Editing a nanobody against a Flavobacteriaceae protein

The target is a transcription activator effector binding protein from Flavobacteriaceae, possibly one domain of it: MGNLVSVTPEIKELEPKILVGIKKEVSVLTMDNVTHWKNFVSRKDEIVNQIKGEYYSVQDYGKEYSFVNFNPAATFNKWAAIAVTNAEQVPNGMQVLELKGGLYAVFLYQGMAKDFSTAFQYIFTEWLPKTGYQLDQRPHFEFLDDRYLGAANPDSVEEIWIPIKNKKH

The starting nanobody, numbered sequentially along its chain: QVQLVESGGGLVQAGGSLRLSCAASGYTDSIYWMGWYRQAPGKERELVAGIVISTGNTYYADSVKGRFTISRDNAKNTVYLQMNSLKPEDTAVYYCAAVTDPGRGEVYWGQGTQVTVSS

Backbone model:
């Protein structure tokens, strides 16, 4: 569906991770992902202890953020980040994000960034409602490694990580 | 790419009604949300009303609740803003907006349509 490699995700338990990156409070209306990532990439070599090539594009939504009652002015924290082995040294202007781990649905997306919205719509309007899962209050993220060939390359692959929990009952 | 074309603006007396239309074309299957913003002279652009295309769930600014209604015709890829009980304070340029990806920030804007409410 859309450019998903499979319509059925892998269900994975994430081990806790430490990320260092640039956090920005944004809404859909104020977001500028190109500038955000350009700023982060230009400074990524300042990060000591980085796990090279393991980038995270994070959407850290607040509990009041609603996909069902969507308000495009509502804000959340967007991160451009890289995994680290420890956060003992953090560059000026960067921050630490601790991913606590837990259960995720993981989809593989193959395609250009401009076509991502169809994958998003499938996951949240077709897949998730038909499962025994619901969203958990943890950050959503895309994982990018050497399979990612740039936003305009149709062969680029990224992982879409959706935090889930079992529905009660 | 998505293109948005507004229509239905005009001059109306206070207490009157207007219906705005916004027709979407291009890659319309990717549209997640459509809505209306307005900008009065000297003011910031503000969200008036919006609708999630797949669910029909709506949002209204407090200043228009009970007076304005947003609706959709998915077959025509069009949303409407029915504006009733218009006040001089509703005078503004009204812009249609579409969002294709709420997590990655792809927003499209129309060119705007003028609404003028005379006292």
């Amino acid at each position: 569906m859309g450019n998903l490699v499979s319509v059925t995700p892998e269900i994975k338990e994430l081990e806790p991770k430490i990320l260092v990156g640039i956090k920005k409070e944004v809404s859909v209306l104020t977001m500028d992902n190109v500038t955000h990532w350009k700023n982060f990439v230009s400074r990524k070599d300042e990060i000591v202890n980085q796990i090279k090539g393991e980038y995270y594009s994070v959407q850290d939504y607040g509990k009041e953020y609603s996909f069902v009652n969507f308000n495009p002015a509502a804000t959340f924290n967007k991160w451009a980040a890289i995994a680290v082995t420890n956060a003992e040294q953090v560059p000026n202007g960067m921050q630490v994000l601790e991913l606590k781990g837990g259960l995720y649905a993981v989809f593989l997306y193959q395609g250009m960034a401009k076509d991502f919205s169809t994958a998003f719509q499938y996951i949240f309007t077709e897949w998730l409602p038909k499962t025994g899962y619901q969203l958990d209050q943890r950050p959503h993220f895309e994982f990018l490694d050497d399979r990612y060939l740039g936003a305009a390359n149709p062969d680029s692959v990224e992982e879409i990580w959706i935090p889930i929990k079992n529905k009660k009952h | 790419q998505v293109q948005l074309v507004e229509s239905g603006g005009g001059l109306v007396q206070a207490g009157g009604s207007l219906r705005l239309s916004c027709a979407a074309s291009g890659y319309t299957d990717s549209i997640y949300w459509m809505g209306w913003y307005r900008q009065a002279p000297g003011k910031e652009r503000e969200l008036v009303a919006g609708i999630v295309i797949s669910t029909g769930n709506t949002y209204y600014a407090d200043s228009v609740k009970g007076r304005f209604t947003i609706s959709r015709d998915n077959a025509k890829n069009t949303v409407y803003l029915q504006m009733n009980s218009l006040k001089p304070e509703d005078t503004a340029v009204y812009y249609c907006a579409a969002v294709t990806d709420p997590g990655r920030g792809e927003v499209y804007w129309g060119q705007g349509t003028q609404v003028t409410v005379s006292s």

All structures and effects on binding here are computed predictions, not measurements.

Binder P102, in CDR3, rests against target F70 and F120. Is the P102Y variant predicted to bind worse than the starting design?

Result: Yes, worse. No reliable pose emerges; tyrosine may be too bulky for the space beside these rings.

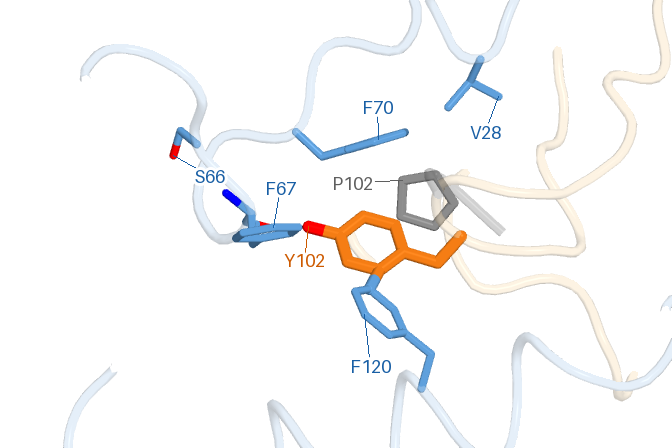
P102Y near target F67, F70 and F120, with the old side chain gray, the new one orange and target residues blue. These views use one predicted model apiece and draw its polar contacts as dashes; the text counts only contacts that most of the models share.

In CDR3, R104 forms a salt bridge with target E158, touches F116 and hydrogen-bonds through its backbone to N33. G105 grazes target V28 and M31. What do R104F and G105Y do to the modelled interaction?

Result: They loosen it greatly, leaving the pose uncertain. Lost charge pairing or added bulk could be responsible.

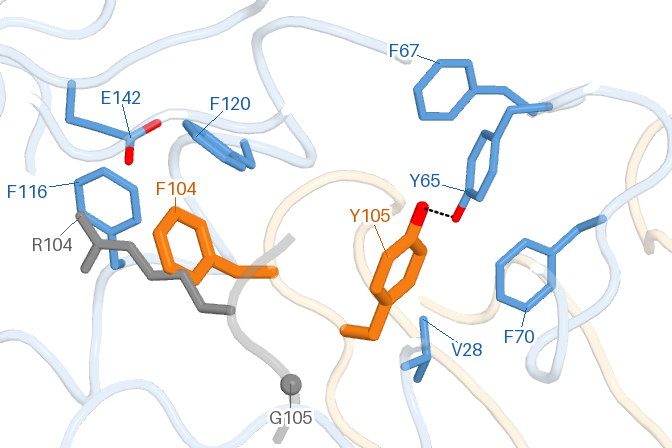
R104F and G105Y, with target V28, F116, F120 and E142.

Would you expect P102A, which shrinks the proline lying against target F70 and F120, to help engagement?

Result: No, predicted engagement is about the same, and the starting design stays. Alanine keeps both contacts and adds target F67 and a backbone hydrogen bond to Y65, though two hydrogen bonds elsewhere disappear. A small nonpolar residue seems sufficient.

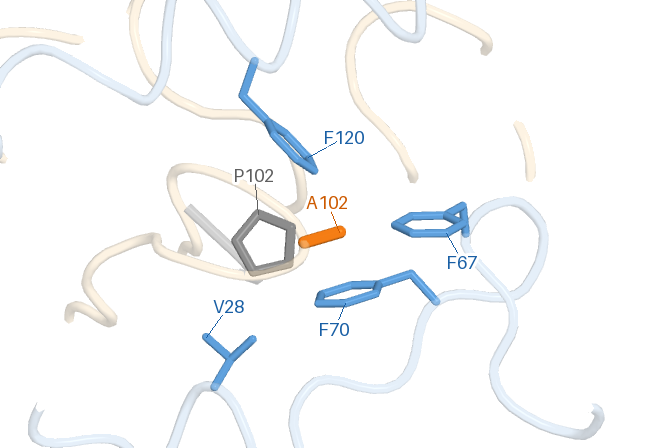
P102A, with target F67, F70 and F120.

G103, in CDR3, only brushes target M31, Q59, Y61, F76 and K78. Is the G103I variant predicted to bind worse?

Result: No, far better, and it becomes the current lead. Isoleucine packs against target Q59, F67, F116 and F120, and its backbone hydrogen-bonds to K78. It probably fills a largely aromatic hollow that glycine leaves empty.

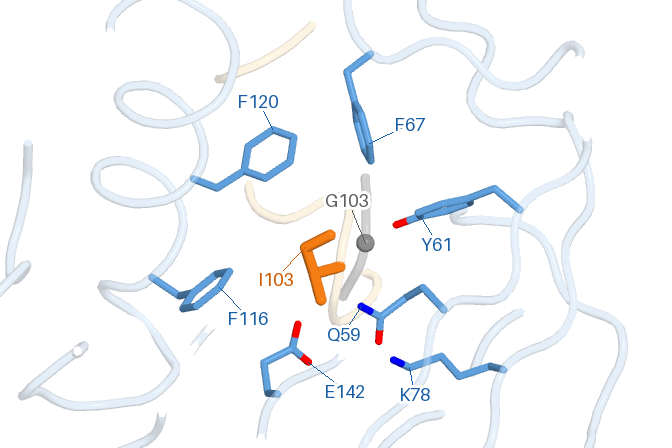
G103I, with target Q59, F67, K78, F116 and F120.

Y32, in CDR1, hydrogen-bonds to the backbone of target F67 and touches F70, F120 and Q121. T55, in CDR2, has no steady contact. What do Y32L and T55S do to the predicted interaction?

Result: They loosen it. Leucine keeps only target F120 and Q121, serine skims V68, and binder N57 stops packing on V68. Neither edit can be blamed individually.

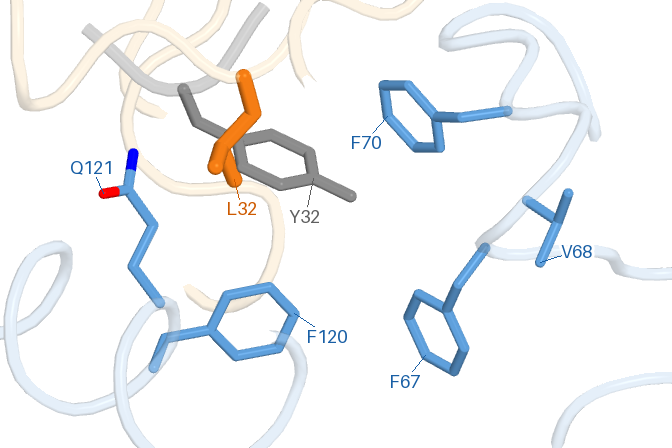
Y32L, with target F67, F70, F120 and Q121.

D29, in CDR1, lightly touches target T118 and Q121. Would you expect D29V to help when paired with Y32L, which again removes the tyrosine bonded to target F67?

Result: Yes, the pair is predicted to help, and both edits join the current lead. Leucine contacts target F70, valine grazes S117 and T118, and binder N57 gains a hydrogen bond to target N69. The tyrosine appears dispensable, but the contacts do not clearly explain why this pairing fares better.

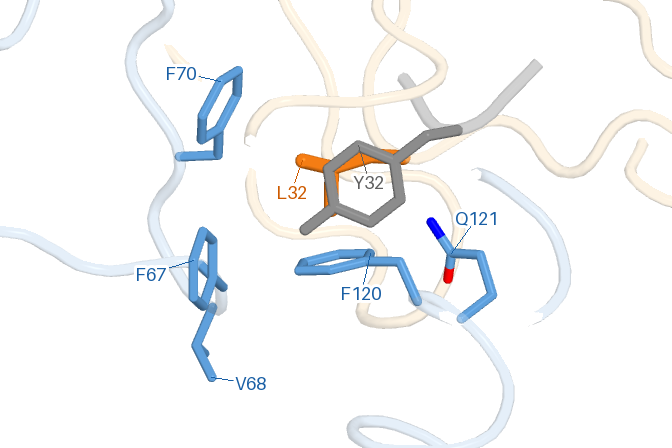
Y32L, with target F67, V68, F70 and F120.

N57, in CDR2, hydrogen-bonds to target N69 and the V68 backbone, while P102 sits against target F67, F70 and F120. Is the N57K, P102A variant predicted to bind worse than the current lead?

Result: Yes, far worse. Alanine retains the proline's contacts, but lysine merely leans on N69, losing both bonds, and binder I103 loses target Q59 and K78. Since P102A alone was neutral in the starting design, N57K is the likelier cause.

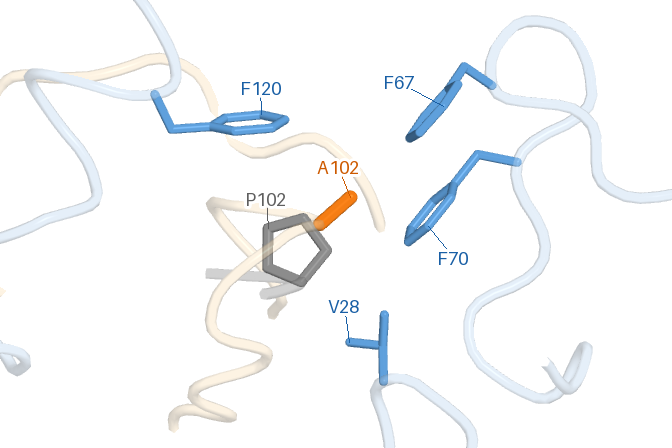
P102A, with target V28, F67, F70 and F120.

In CDR2, S54 just reaches target T125, and T55 just reaches V68. What do S54I and T55S do to the modelled interaction?

Result: They loosen it. Isoleucine packs against T125, and serine still only skims V68. These contacts do not explain the decline.

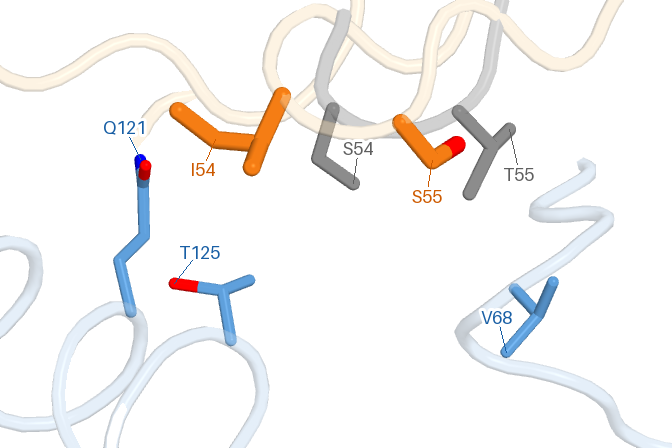
S54I and T55S, with target V68, Q121 and T125.

I103 nestles against target Q59, F116 and F120, while R104 pairs with target E158 and touches A113 and F116. Would you expect I103A with R104N to help?

Result: No, they are predicted to hinder engagement. Both backbone hydrogen bonds survive, and asparagine adds a bond to target N33. However, alanine packs only on Q59, and the salt bridge and aromatic contacts vanish. The shorter side chains probably reach too little of the target.

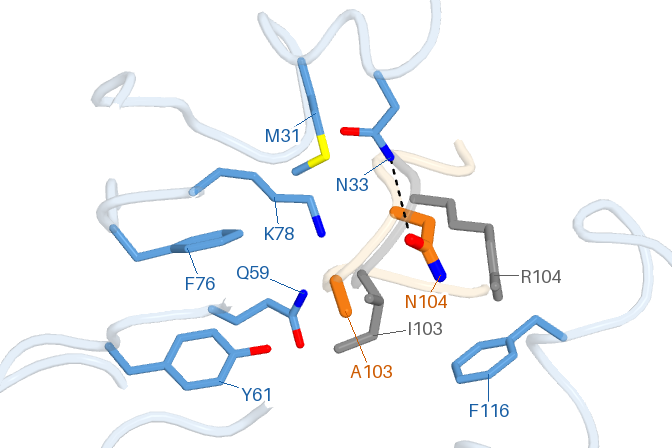
I103A and R104N, with target N33, Q59, K78 and F116.

In CDR3, G105 grazes target V28, M31 and N33, and E106 grazes A113 and K114. Is the G105Y, E106Q variant predicted to bind worse?

Result: Yes, far worse, with no dependable pose. Both variants containing G105Y fare badly, suggesting that the loop needs glycine's small size or flexibility, though the edit is never tested alone.

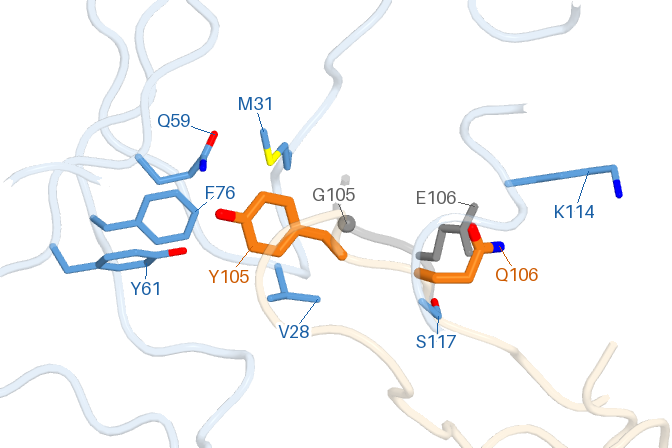
G105Y and E106Q, with target V28, M31 and K114.

S54 and T55 still make only glancing contact with target T125 and V68, respectively. What do S54F and T55S do to the predicted interaction?

Result: They tighten it, and both enter the current lead. Phenylalanine packs against target F67, V68 and T125, and serine hydrogen-bonds to the V68 backbone. Only position 54 differs from the S54I, T55S variant, so phenylalanine outperforms isoleucine here, probably because its ring spans the gap to the target's loop.

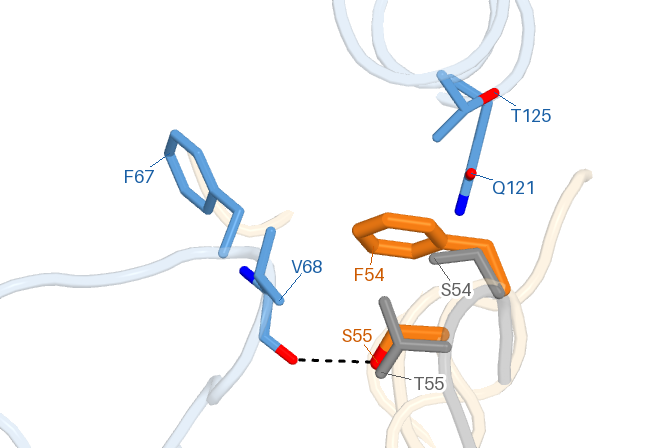
S54F and T55S, with target F67, V68 and T125.

D101, in CDR3, brushes target A113, F116 and S117, and E106 brushes A113 and K114. Would you expect D101I with E106D to help?

Result: No, they are predicted to hinder engagement severely, and the pose becomes uncertain. Such light contacts explain little; these acidic residues may help shape the loop.

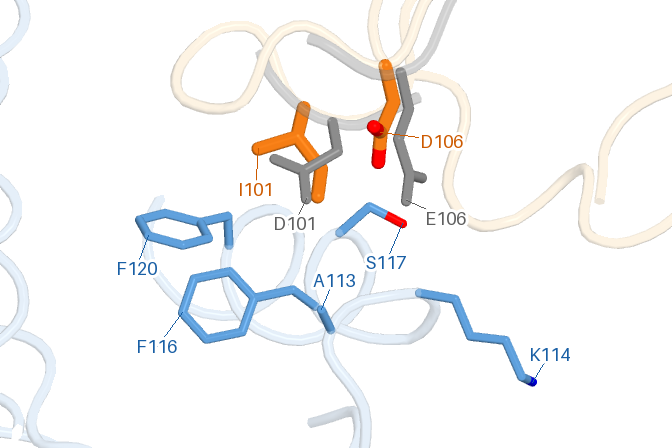
D101I and E106D, with target A113, K114, F116 and S117.

F54 lies against target F67, V68 and T125, and P102 against F67, F70 and F120. Is the F54N, P102E variant predicted to bind worse?

Result: Yes, far worse, and no trustworthy pose remains. Removing the ring and placing a charge among the target's phenylalanines could each be costly.

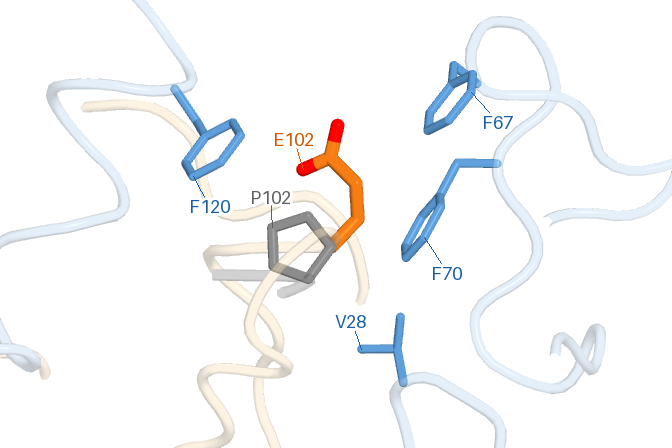
P102E, with target F67, F70 and F120.

L32 touches target F70, and S55 hydrogen-bonds to the backbone of target V68. What do L32F and S55I do to the modelled interaction?

Result: They loosen it. Phenylalanine reaches target F67, F70 and F120, but isoleucine trades the hydrogen bond for packing on V68. Binder V52 also loses target N69 and F70, and binder F54 loses F67. The larger side chains may unsettle their neighbours.

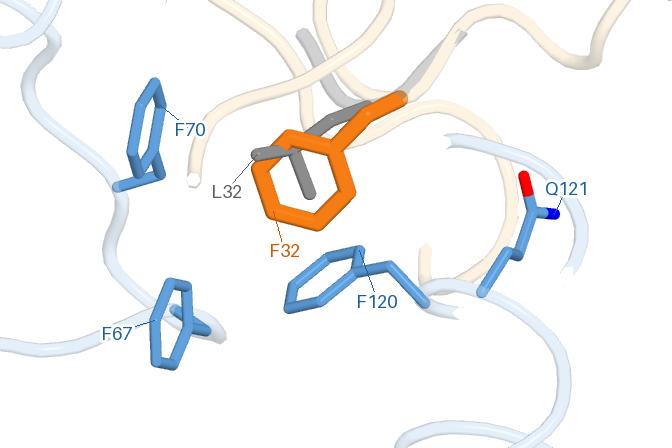
L32F, with target F67, F70, F120 and Q121.

D101 lies lightly against target A113, F116 and S117, while R104 forms the salt bridge to target E158. Would you expect D101E with R104D to help?

Result: No, predicted engagement drops sharply, with no convincing pose. Aspartate at 104 could repel E158, although D101E may contribute too.

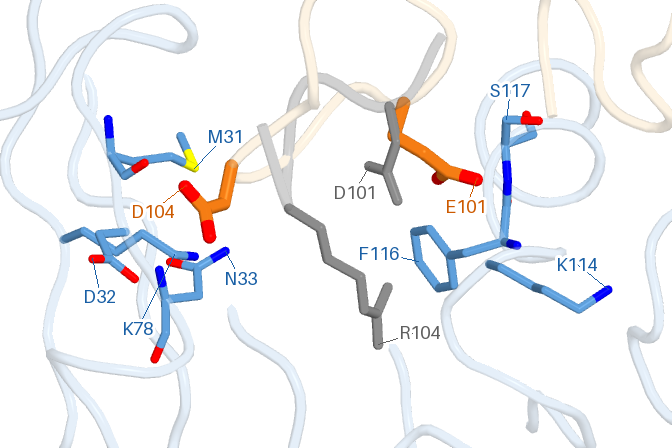
R104D and D101E laid onto the earlier design's pose, with target N33, K114, F116 and S117.

S30, in CDR1, hydrogen-bonds to target S117 and T118 and touches Q121. V107, in CDR3, contacts target V28 and L29. Is the S30K, V107P variant predicted to bind worse?

Result: Yes, far worse. Lysine keeps only Q121, now with a backbone hydrogen bond, and proline keeps only L29. Binder F54 and P102 both lose target F67, suggesting that the disturbance spreads across the interface.

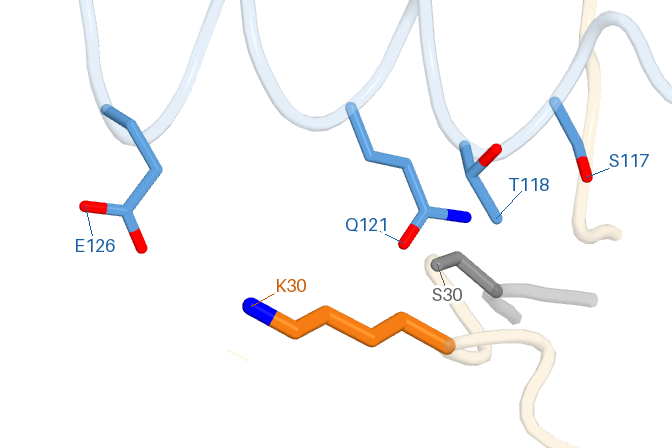
S30K, with target S117, T118 and Q121.

The best design carries D29V, Y32L, S54F, T55S and G103I, and is predicted to bind far better than the start, with a confidently modelled interface: QVQLVESGGGLVQAGGSLRLSCAASGYTVSILWMGWYRQAPGKERELVAGIVIFSGNTYYADSVKGRFTISRDNAKNTVYLQMNSLKPEDTAVYYCAAVTDPIRGEVYWGQGTQVTVSS

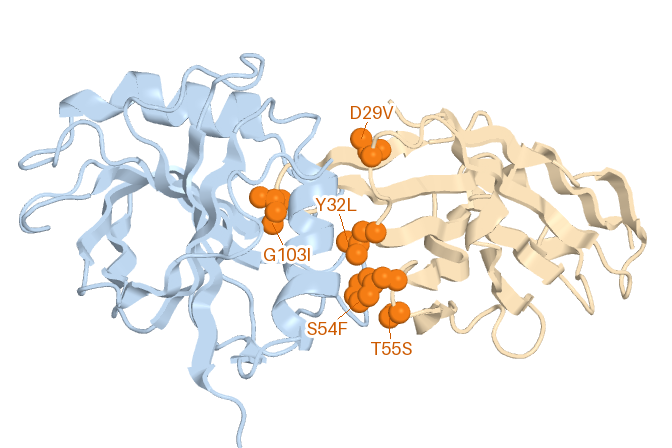
The whole final complex, with the target pale blue, the binder pale orange and side chains that differ from the start as orange spheres.

The predictions favor a binder that covers the target's F67, F70, F116 and F120 with nonpolar side chains of fitting size. The clearest gain comes from isoleucine at binder position 103. Position 102 suits proline or alanine, and 54 suits phenylalanine over isoleucine. Binder L32, W33, V52 and V99 also meet target F70, while V107 covers target V28 and L29.

Around this core, the predictions favor small polar residues, with binder S30 bonding to target S117 and T118, and binder S55 and N57 to the V68–N69 loop. They also favor keeping binder R104 opposite target E158. They disfavor tyrosine at 102 and, on the weaker evidence of paired edits, charge at 102, bulk at 105, lysine at 30 or 57, proline at 107, and changes to D101 or E106.